Interviewer: The target is a DUF4326 domain-containing protein from Phaeodactylibacter sp. The nanobody covers a face built from two helices, the very start of the chain, a nearby loop and the chain's tail. Every structure and outcome we discuss is computed, not measured. Here are the starting sequences.

Target: MPKRIHRKTRYTKLPEGAVLVTRGSRWGNPFRLVEHGGEYTREESIRLYREYIIKKIREEPERYDLSLLRGKDLACSCKLEELCHGDVLLELANGPAFA

Starting nanobody: DVQLVESGGGLVQAGGSLRLSCAASGFTLSDYSMYWGRQAPGKGREWVSGIYAFSDVTAYASSVKGRFTISRDNAKNTLYLQMNNLKPEDTALYYCVKYSFRRDKYSGPVEFSFYWGQGTQVTVSS

In silico complex, binder last:
């Protein structure tokens, strides 16, 4: 079952096939948390990310192709006990695929 | 308790239309991605259409795109599939499906699952 991976540092070795969804990737969350110098609570950031990424998938389907994430562990800097944009990506990527 | 009750199936001539309904109870329909699936005789299940949680963004299998329209009525907690220009190959048992995605803050693992209704039969004669 696909899961989130907490990447403690940039030196942490990831399992084979895991995908980085950190801020530097196309999957990054642009809605920065207050604790990281942004203006959003975690709940607000995740809500905004969901709207944002669904729009990206619709508008740029080749760049934001969920098949690239389907069935894969997703790595980010968030602790596993915290909700993050990686949870949104797990939800969307592992839902139904249409032929 | 989660319940999905499909209705609106029946026998229809090729070229005709049907509107399927799925009455949902035990949860708020718009909080979940919802789908229509179908199973033709002697074949596996396939995904037909979906509508994403907290949005009006929809998706369709290529075989039905332009002919079928998924929608929901949040006030009635009901999902719909409008099926136009029906073809014999659309003959199938049609299912309303709830996609559950859940992550427990304290445990960290994710759960996702599909809850399927009992289905409503659509038969398209030539």
């Amino acid at each position: 079952m696909p899961k989130r991976i907490h990447r403690k540092t940039r030196y942490t070795k990831l399992p084979e096939g895991a995908v980085l969804v950190t801020r530097g990737s196309r999957w990054g969350n642009p809605f920065r948390l207050v604790e990281h110098g942004g203006e959003y609570t975690r709940e607000e950031s995740i809500r905004l990310y969901r709207e944002y990424i669904i729009k990206k998938i619709r508008e740029e389907p080749e760049r934001y192709d969920l098949s690239l994430l389907r069935g894969k562990d997703l790595a980010c800097s968030c602790k596993l006990e915290e909700l993050c944009h990686g949870d949104v990506l797990l939800e969307l990527a592992n839902g139904p695929a249409f032929a | 308790d989660v319940q999905l009750v499909e209705s609106g199936g029946g026998l229809v001539q090729a070229g005709g239309s049907l509107r399927l309904s799925c009455a949902a109870s035990g949860f708020t329909l718009s909080d979940y991605s919802m789908y229509w699936g179908r199973q033709a005789p002697g074949k596996g299940r396939e995904w037909v259409s979906g509508i994403y949680a907290f949005s009006d963004v929809t998706a369709y299998a290529s075989s039905v795109k332009g002919r079928f329209t998924i929608s929901r009525d949040n006030a009635k907690n009901t999902l719909y599939l409008q099926m136009n220009n029906l073809k014999p190959e659309d003959t199938a048992l049609y299912y309303c499906v709830k996609y559950s995605f859940r992550r427990d803050k304290y445990s960290g693992p994710v759960e996702f699952s599909f809850y399927w209704g009992q289905g409503t039969q659509v038969t398209v004669s030539s």

What does each side bring?

Designer: I number residues straight along each chain. The target's Ile54 and Leu92 offer greasy helix surface, and Pro96 and Phe98 do the same in the tail. Glu51 and Asp87 add negative charge, Lys3 and Arg4 positive. On the nanobody, Tyr35 and Trp47 cover Pro96 and Phe98, Tyr52 sits on Ile54 and Leu92, and Arg103 pairs with Asp87. Ser62 hydrogen-bonds the backbone of Ala99.

Interviewer: The first variant changes CDR2: valine 57 to isoleucine. What does the old residue do?

Designer: Val57 packs on the target's Ile54. With isoleucine the variant ranks higher and becomes the running best. Ile57 reaches Glu51 as well as Ile54. The likely reason is size: a slightly larger nonpolar side chain covers more of this helix.

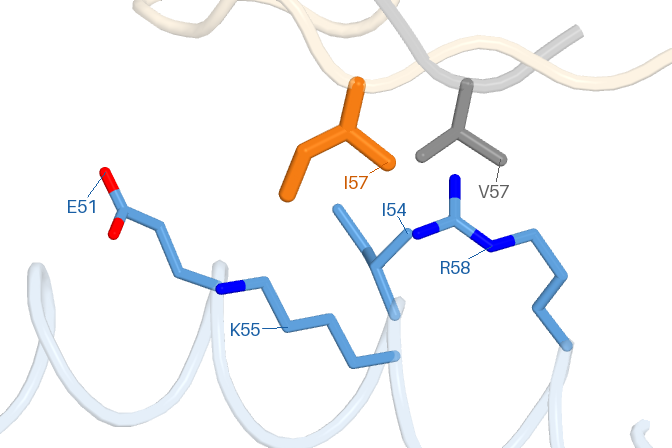
Valine 57 to isoleucine, with the old side chain gray, the new one orange and the target's Glu51, Ile54, Lys55 and Arg58 blue. The close-ups each come from a single predicted structure, whose polar contacts are dashed; the text follows the consensus of the predictions, so the two can differ.

Interviewer: Next, two CDR3 swaps on that design: arginine 103 to asparagine and glycine 108 to tryptophan.

Designer: Arg103 forms a salt bridge with the target's Asp87 and hydrogen-bonds the backbone of Leu80 and Glu82, though it also sits near the like-charged Arg4. Gly108 only grazes Lys3 and Arg4. This pair is predicted to weaken binding, so it is dropped. Asn103 keeps a hydrogen bond to Asp87, while Trp108 lies against Lys3, Arg4 and Leu80. Asparagine has no charge to replace the salt bridge, which may outweigh the new tryptophan contacts, but the swaps aren't separated.

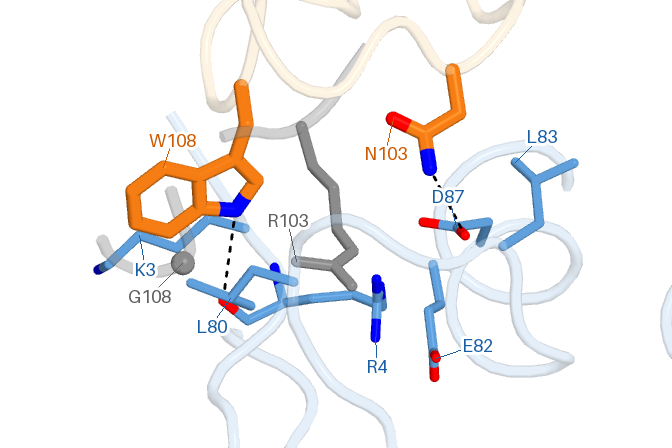
Arginine 103 to asparagine and glycine 108 to tryptophan, near the target's Arg4, Leu80, Glu82 and Asp87.

Interviewer: Now alanine 53 to asparagine, isoleucine 57 to lysine and valine 110 to phenylalanine.

Designer: Ala53 brushes Arg50, Ile57 covers Glu51 and Ile54, and Val110 packs on Pro2 and Leu90 while its backbone bonds to that of Pro2. Together the swaps bring a large predicted loss, and the running best stands. Asn53 gains a hydrogen bond to Arg50, but Lys57 keeps only Glu51 and Phe110 merely grazes Lys3. The whole nanobody shifts, and Tyr52 loses Ile54 and Leu92. Phenylalanine may be too bulky for valine's place, though no single swap can be blamed.

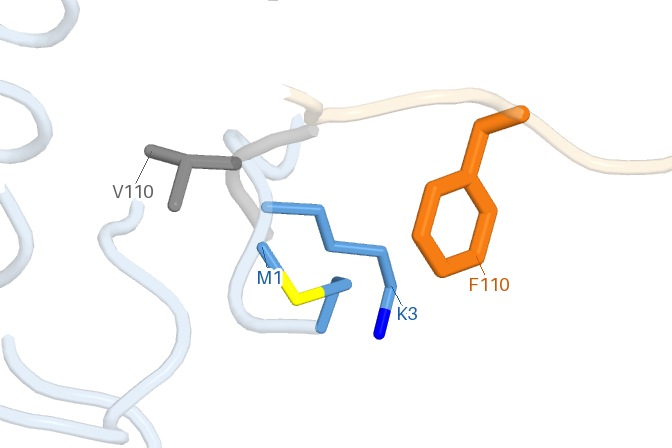
Valine 110 to phenylalanine, beside the target's Met1 and Lys3.

Interviewer: Another triple: isoleucine 57 to methionine, phenylalanine 101 to lysine and lysine 105 to asparagine?

Designer: Ile57 has the contacts just described. Phe101 packs on Asp87, Leu90 and Glu91, and Lys105 skims Leu80 and Glu81. Predicted binding is far weaker, and the variant is set aside. The model can't place the nanobody confidently, so there are no new contacts to trust. Lysine gives up phenylalanine's nonpolar ring, a plausible cost beside Leu90, but the blame remains shared.

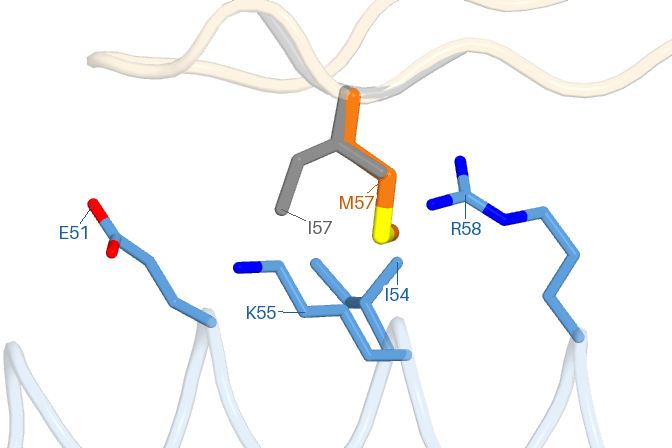
Isoleucine 57 to methionine, near the target's Glu51, Ile54, Lys55 and Arg58.

Interviewer: What about two tyrosines at once: tyrosine 35 to glycine and tyrosine 52 to tryptophan?

Designer: Tyr35 packs on Pro96 and Phe98, Tyr52 on Ile54 and Leu92. The variant ranks far lower and isn't kept. Its binding mode is too uncertain to read contacts from. Glycine removes an entire side chain from the tail contact, which probably hurts; whether tryptophan also does is unresolved.

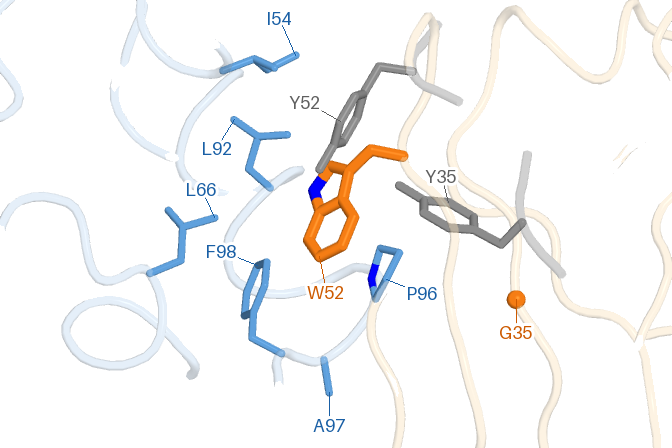
Tyrosine 35 to glycine and tyrosine 52 to tryptophan, with the target's Ile54, Leu92, Pro96 and Phe98.

Interviewer: Position 35 again, now tyrosine 35 to arginine, together with glycine 108 to serine.

Designer: The same Tyr35 contacts are at stake, while Gly108 lies lightly by Lys3 and Arg4. The pair is expected to hurt binding badly, so the earlier design carries on. Again no reliable placement emerges. A charged arginine suits the nonpolar Pro96 and Phe98 poorly, which may contribute, though serine 108 can't be excluded.

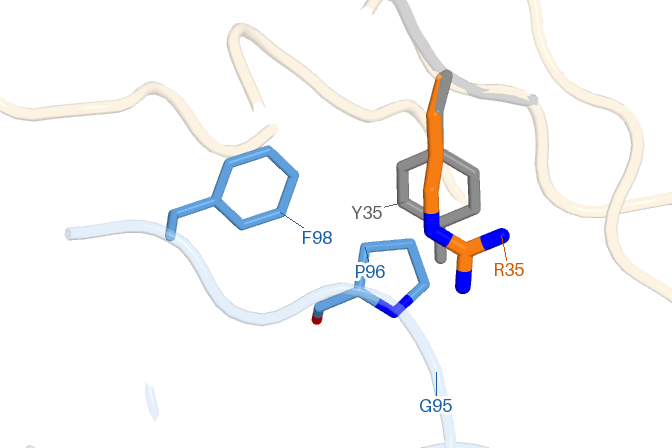
Tyrosine 35 to arginine, facing the target's Gly95, Pro96 and Phe98.

Interviewer: Then tyrosine 52 to glycine, tyrosine 99 to lysine and phenylalanine 112 to tyrosine?

Designer: Tyr52 holds Ile54 and Leu92. Tyr99 packs on Glu91 and Gly95 and hydrogen-bonds their backbone, and Phe112 touches Met1, Pro2 and Asn94. There is a large predicted loss, and nothing carries forward. The interface can't be modelled with confidence. Losing two aromatic rings, at 52 and 99, is a reasonable suspicion, not an isolated cause.

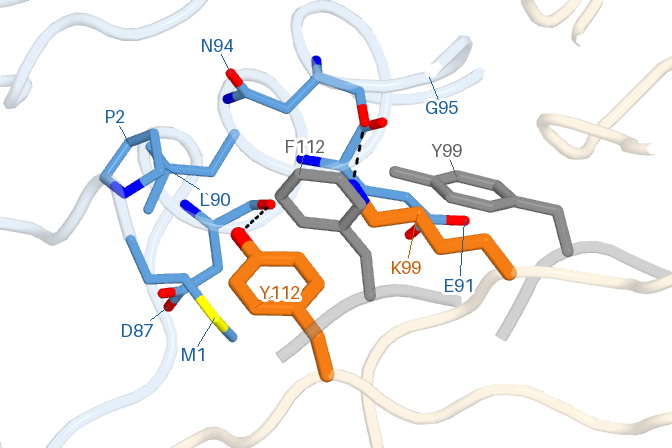
Tyrosine 99 to lysine and phenylalanine 112 to tyrosine, around the target's Pro2, Glu91, Asn94 and Gly95.

Interviewer: Three more: tyrosine 52 to histidine, arginine 103 to phenylalanine and phenylalanine 114 to threonine.

Designer: Tyr52 and Arg103 have the roles already described, and Phe114 packs on Gly95 and Pro96. This combination is predicted to weaken binding severely, leaving the running best unchanged. No dependable pose survives. Phenylalanine can't form arginine's salt bridge with Asp87, one likely cost among three untested separately.

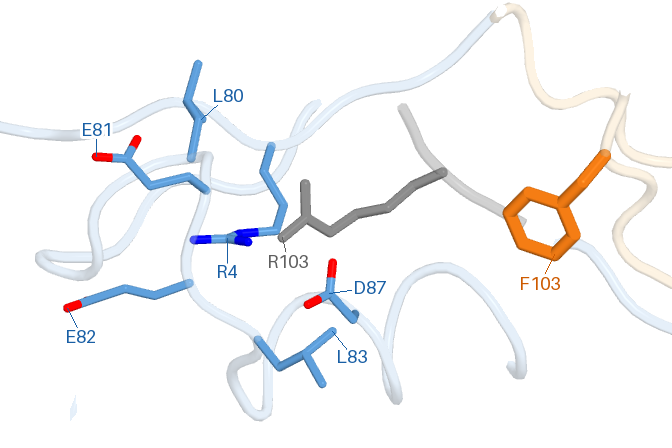
Arginine 103 to phenylalanine, near the target's Arg4, Leu80, Glu82 and Asp87.

Interviewer: Back to CDR2, with phenylalanine 54 to tyrosine and serine 55 to valine.

Designer: Phe54 just reaches Glu51, and Ser55 has no steady contact. The two swaps together are predicted to strengthen binding, and this becomes the running best. Tyr54 now packs on Arg50, Val55 packs on Glu51, and the backbone of Ala53 hydrogen-bonds Arg50. The wider contact with the helix probably helps, but the gain belongs to the pair.

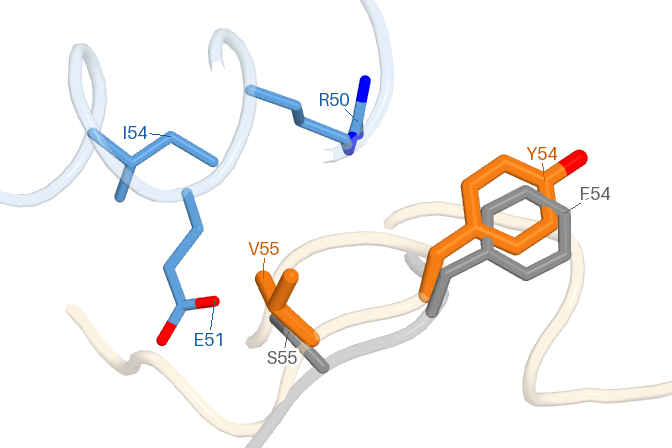
Phenylalanine 54 to tyrosine and serine 55 to valine, beside the target's Arg50, Glu51 and Ile54.

Interviewer: On that design, alanine 53 to valine, phenylalanine 101 to asparagine and arginine 103 to threonine?

Designer: Ala53 has its backbone bond to Arg50, Phe101 packs on Leu90 and Glu91, and Arg103 pairs with Asp87. Predicted binding is far weaker, and the design before it is retained. Val53 packs on Arg50, but Asn101 barely meets Asp87 and Thr103 finds no steady partner. Lys105 also loses its contacts with Glu81. The missing salt bridge and lost ring contact both fit the drop, without showing which matters more.

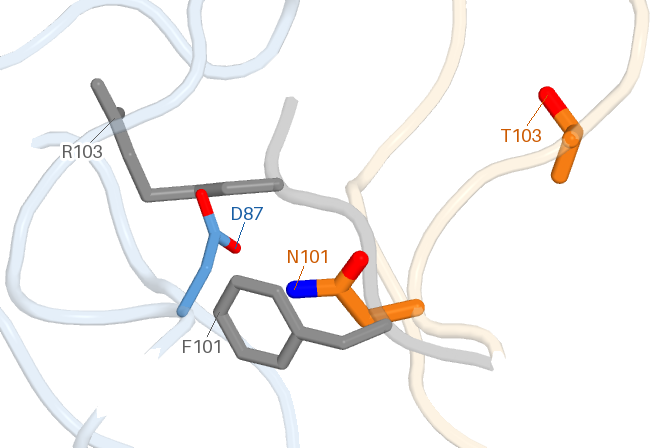
Phenylalanine 101 to asparagine and arginine 103 to threonine, near the target's Asp87.

Interviewer: A single swap now: phenylalanine 114 to isoleucine.

Designer: Phe114 packs on Gly95 and Pro96. Alone, this swap makes the variant rank far lower, so phenylalanine stays. The model loses confidence in the binding mode. Isoleucine is nonpolar too, so the aromatic ring itself seems to matter here.

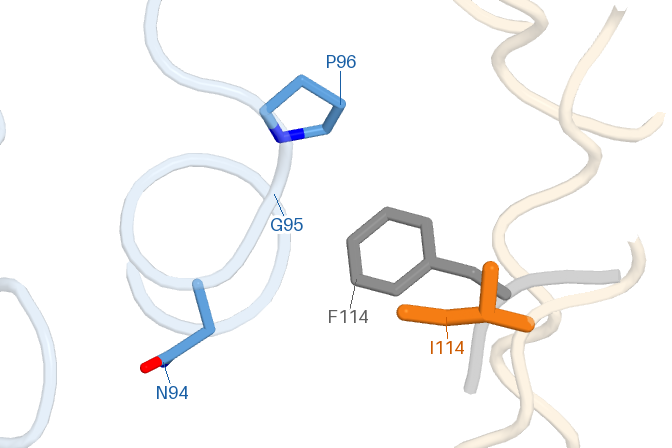
Phenylalanine 114 to isoleucine, by the target's Asn94, Gly95 and Pro96.

Interviewer: And phenylalanine 101 to asparagine, valine 110 to tyrosine and phenylalanine 112 to threonine?

Designer: Phe101 covers Leu90 and Glu91, Val110 covers Pro2 and Leu90, and Phe112 touches Pro2 and Asn94. The trio is expected to hurt binding greatly and goes no further. Asn101 has no steady contact, Tyr110 moves to Leu80, and Thr112 only skims Met1 and Pro2. Tyr99 loses its hydrogen bonds to Glu91 and Gly95, despite new ones to Glu91 from Ser33 and Tyr35. Lost nonpolar cover around Leu90 is a likely factor.

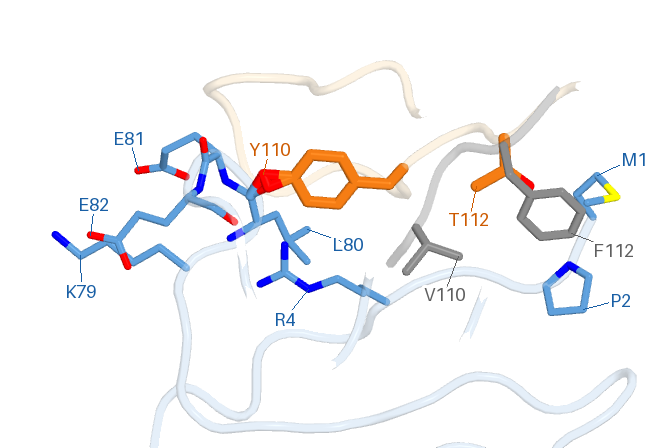
Valine 110 to tyrosine and phenylalanine 112 to threonine, with the target's Met1, Pro2, Arg4 and Leu80.

Interviewer: What happens with tyrosine 106 to lysine?

Designer: Tyr106 has no steady target contact. Predicted binding is essentially unchanged, and tyrosine is kept. Lys106 just reaches Leu80, and neighbouring Lys105 gains Leu83. The position probably sits too far out to matter much.

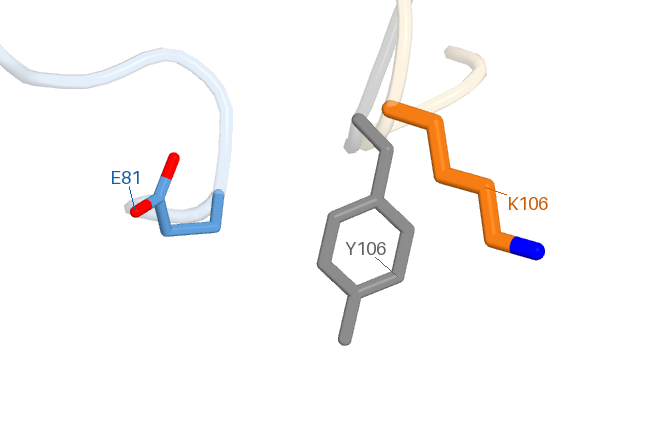
Tyrosine 106 to lysine, near the target's Glu81.

Interviewer: And leucine 29 to isoleucine, in CDR1?

Designer: Leu29 doesn't steadily touch the target either. The variant ranks level with the running best, which remains in place. Ile29 makes no steady contact, consistent with a conservative swap away from the interface.

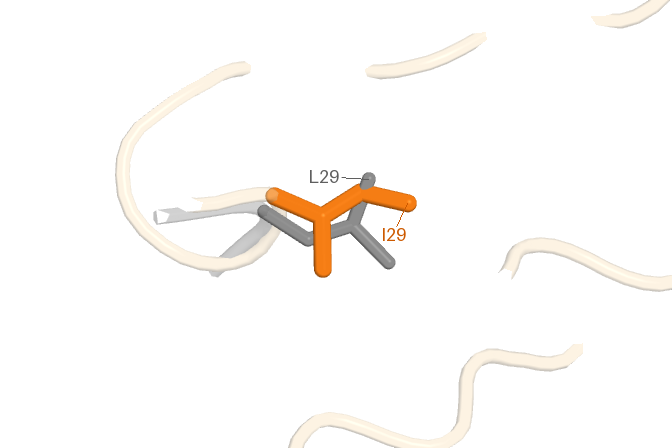
Leucine 29 to isoleucine, with no target residue close enough to be drawn.

Interviewer: Next come tyrosine 35 to phenylalanine, tyrosine 52 to serine and phenylalanine 101 to tyrosine.

Designer: These residues cover Pro96 and Phe98, Ile54 and Leu92, and Leu90 and Glu91, in that order. There is a large predicted loss, and all three swaps are discarded. The pose is unreliable. Serine is small and polar where Tyr52 lays a ring on nonpolar residues, a plausible cause; the subtler changes at 35 and 101 remain unjudged.

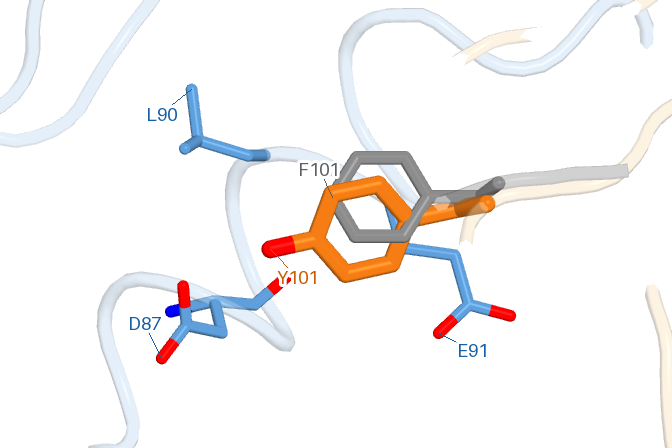
Phenylalanine 101 to tyrosine, near the target's Asp87, Leu90 and Glu91.

Interviewer: Finally, serine 107 to threonine, proline 109 to glutamate and phenylalanine 112 to threonine.

Designer: Ser107 grazes Leu80, Pro109 packs on Lys3, and Phe112 packs on Pro2 and Asn94. The variant ranks higher and is carried forward. Oddly, the direct contacts at 109 and 112 get lighter, and Lys105 loses Glu81. Tyr99, however, adds Pro96 and a hydrogen bond to the backbone of Asn94. Glutamate's charge may suit nearby Lys3, but the contacts don't settle why the set gains.

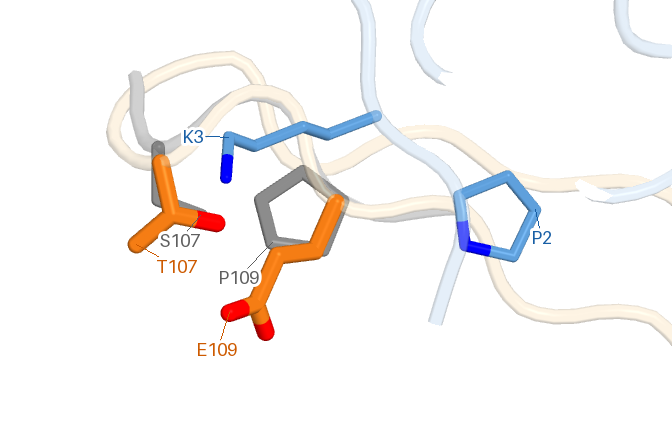
Serine 107 to threonine and proline 109 to glutamate, beside the target's Pro2 and Lys3.

Interviewer: Which design finishes on top?

Designer: That last one, with a large predicted gain over the start. It combines isoleucine 57, tyrosine 54, valine 55, threonine 107, glutamate 109 and threonine 112.

Final nanobody: DVQLVESGGGLVQAGGSLRLSCAASGFTLSDYSMYWGRQAPGKGREWVSGIYAYVDITAYASSVKGRFTISRDNAKNTLYLQMNNLKPEDTALYYCVKYSFRRDKYTGEVETSFYWGQGTQVTVSS

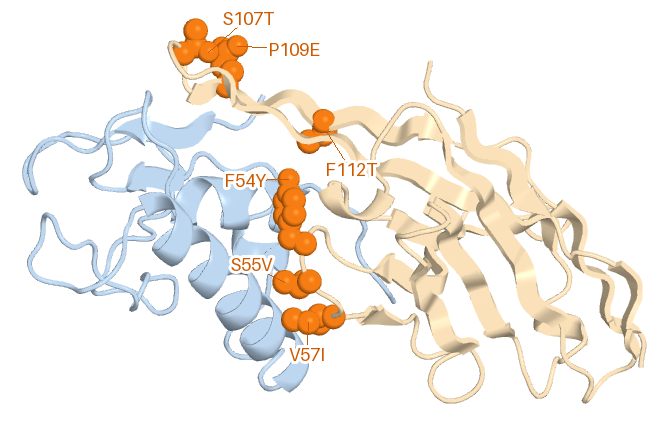
The whole final complex, with the target pale blue, the nanobody pale orange and the side chains that differ from the start as orange spheres.

Interviewer: So what does this target want from a binder?

Designer: The predictions favor aromatic cover over the tail. Phenylalanine 114 has the clearest support, since isoleucine alone fails there. Tyrosines 35 and 52 also look worth keeping: every variant that changes either ranks far lower, though always with other swaps.

Over the target's Ile54 and Glu51, they favor isoleucine at 57, with tyrosine 54 and valine 55 as a helpful pair. Near Asp87, they favor a positive charge, arginine 103; asparagine, phenylalanine and threonine all appear in losing sets. Phenylalanine 101 and valine 110 are best left nonpolar and unchanged by the same cautious reading, because larger aromatics at 110 appear only in losses.

Position 112 is more forgiving: threonine appears in both a losing and a winning set. Positions 29 and 106 offer little, at least with the swaps tried. What to avoid is stripping rings from the nonpolar patches, giving up the charge facing Asp87, or crowding valine 110.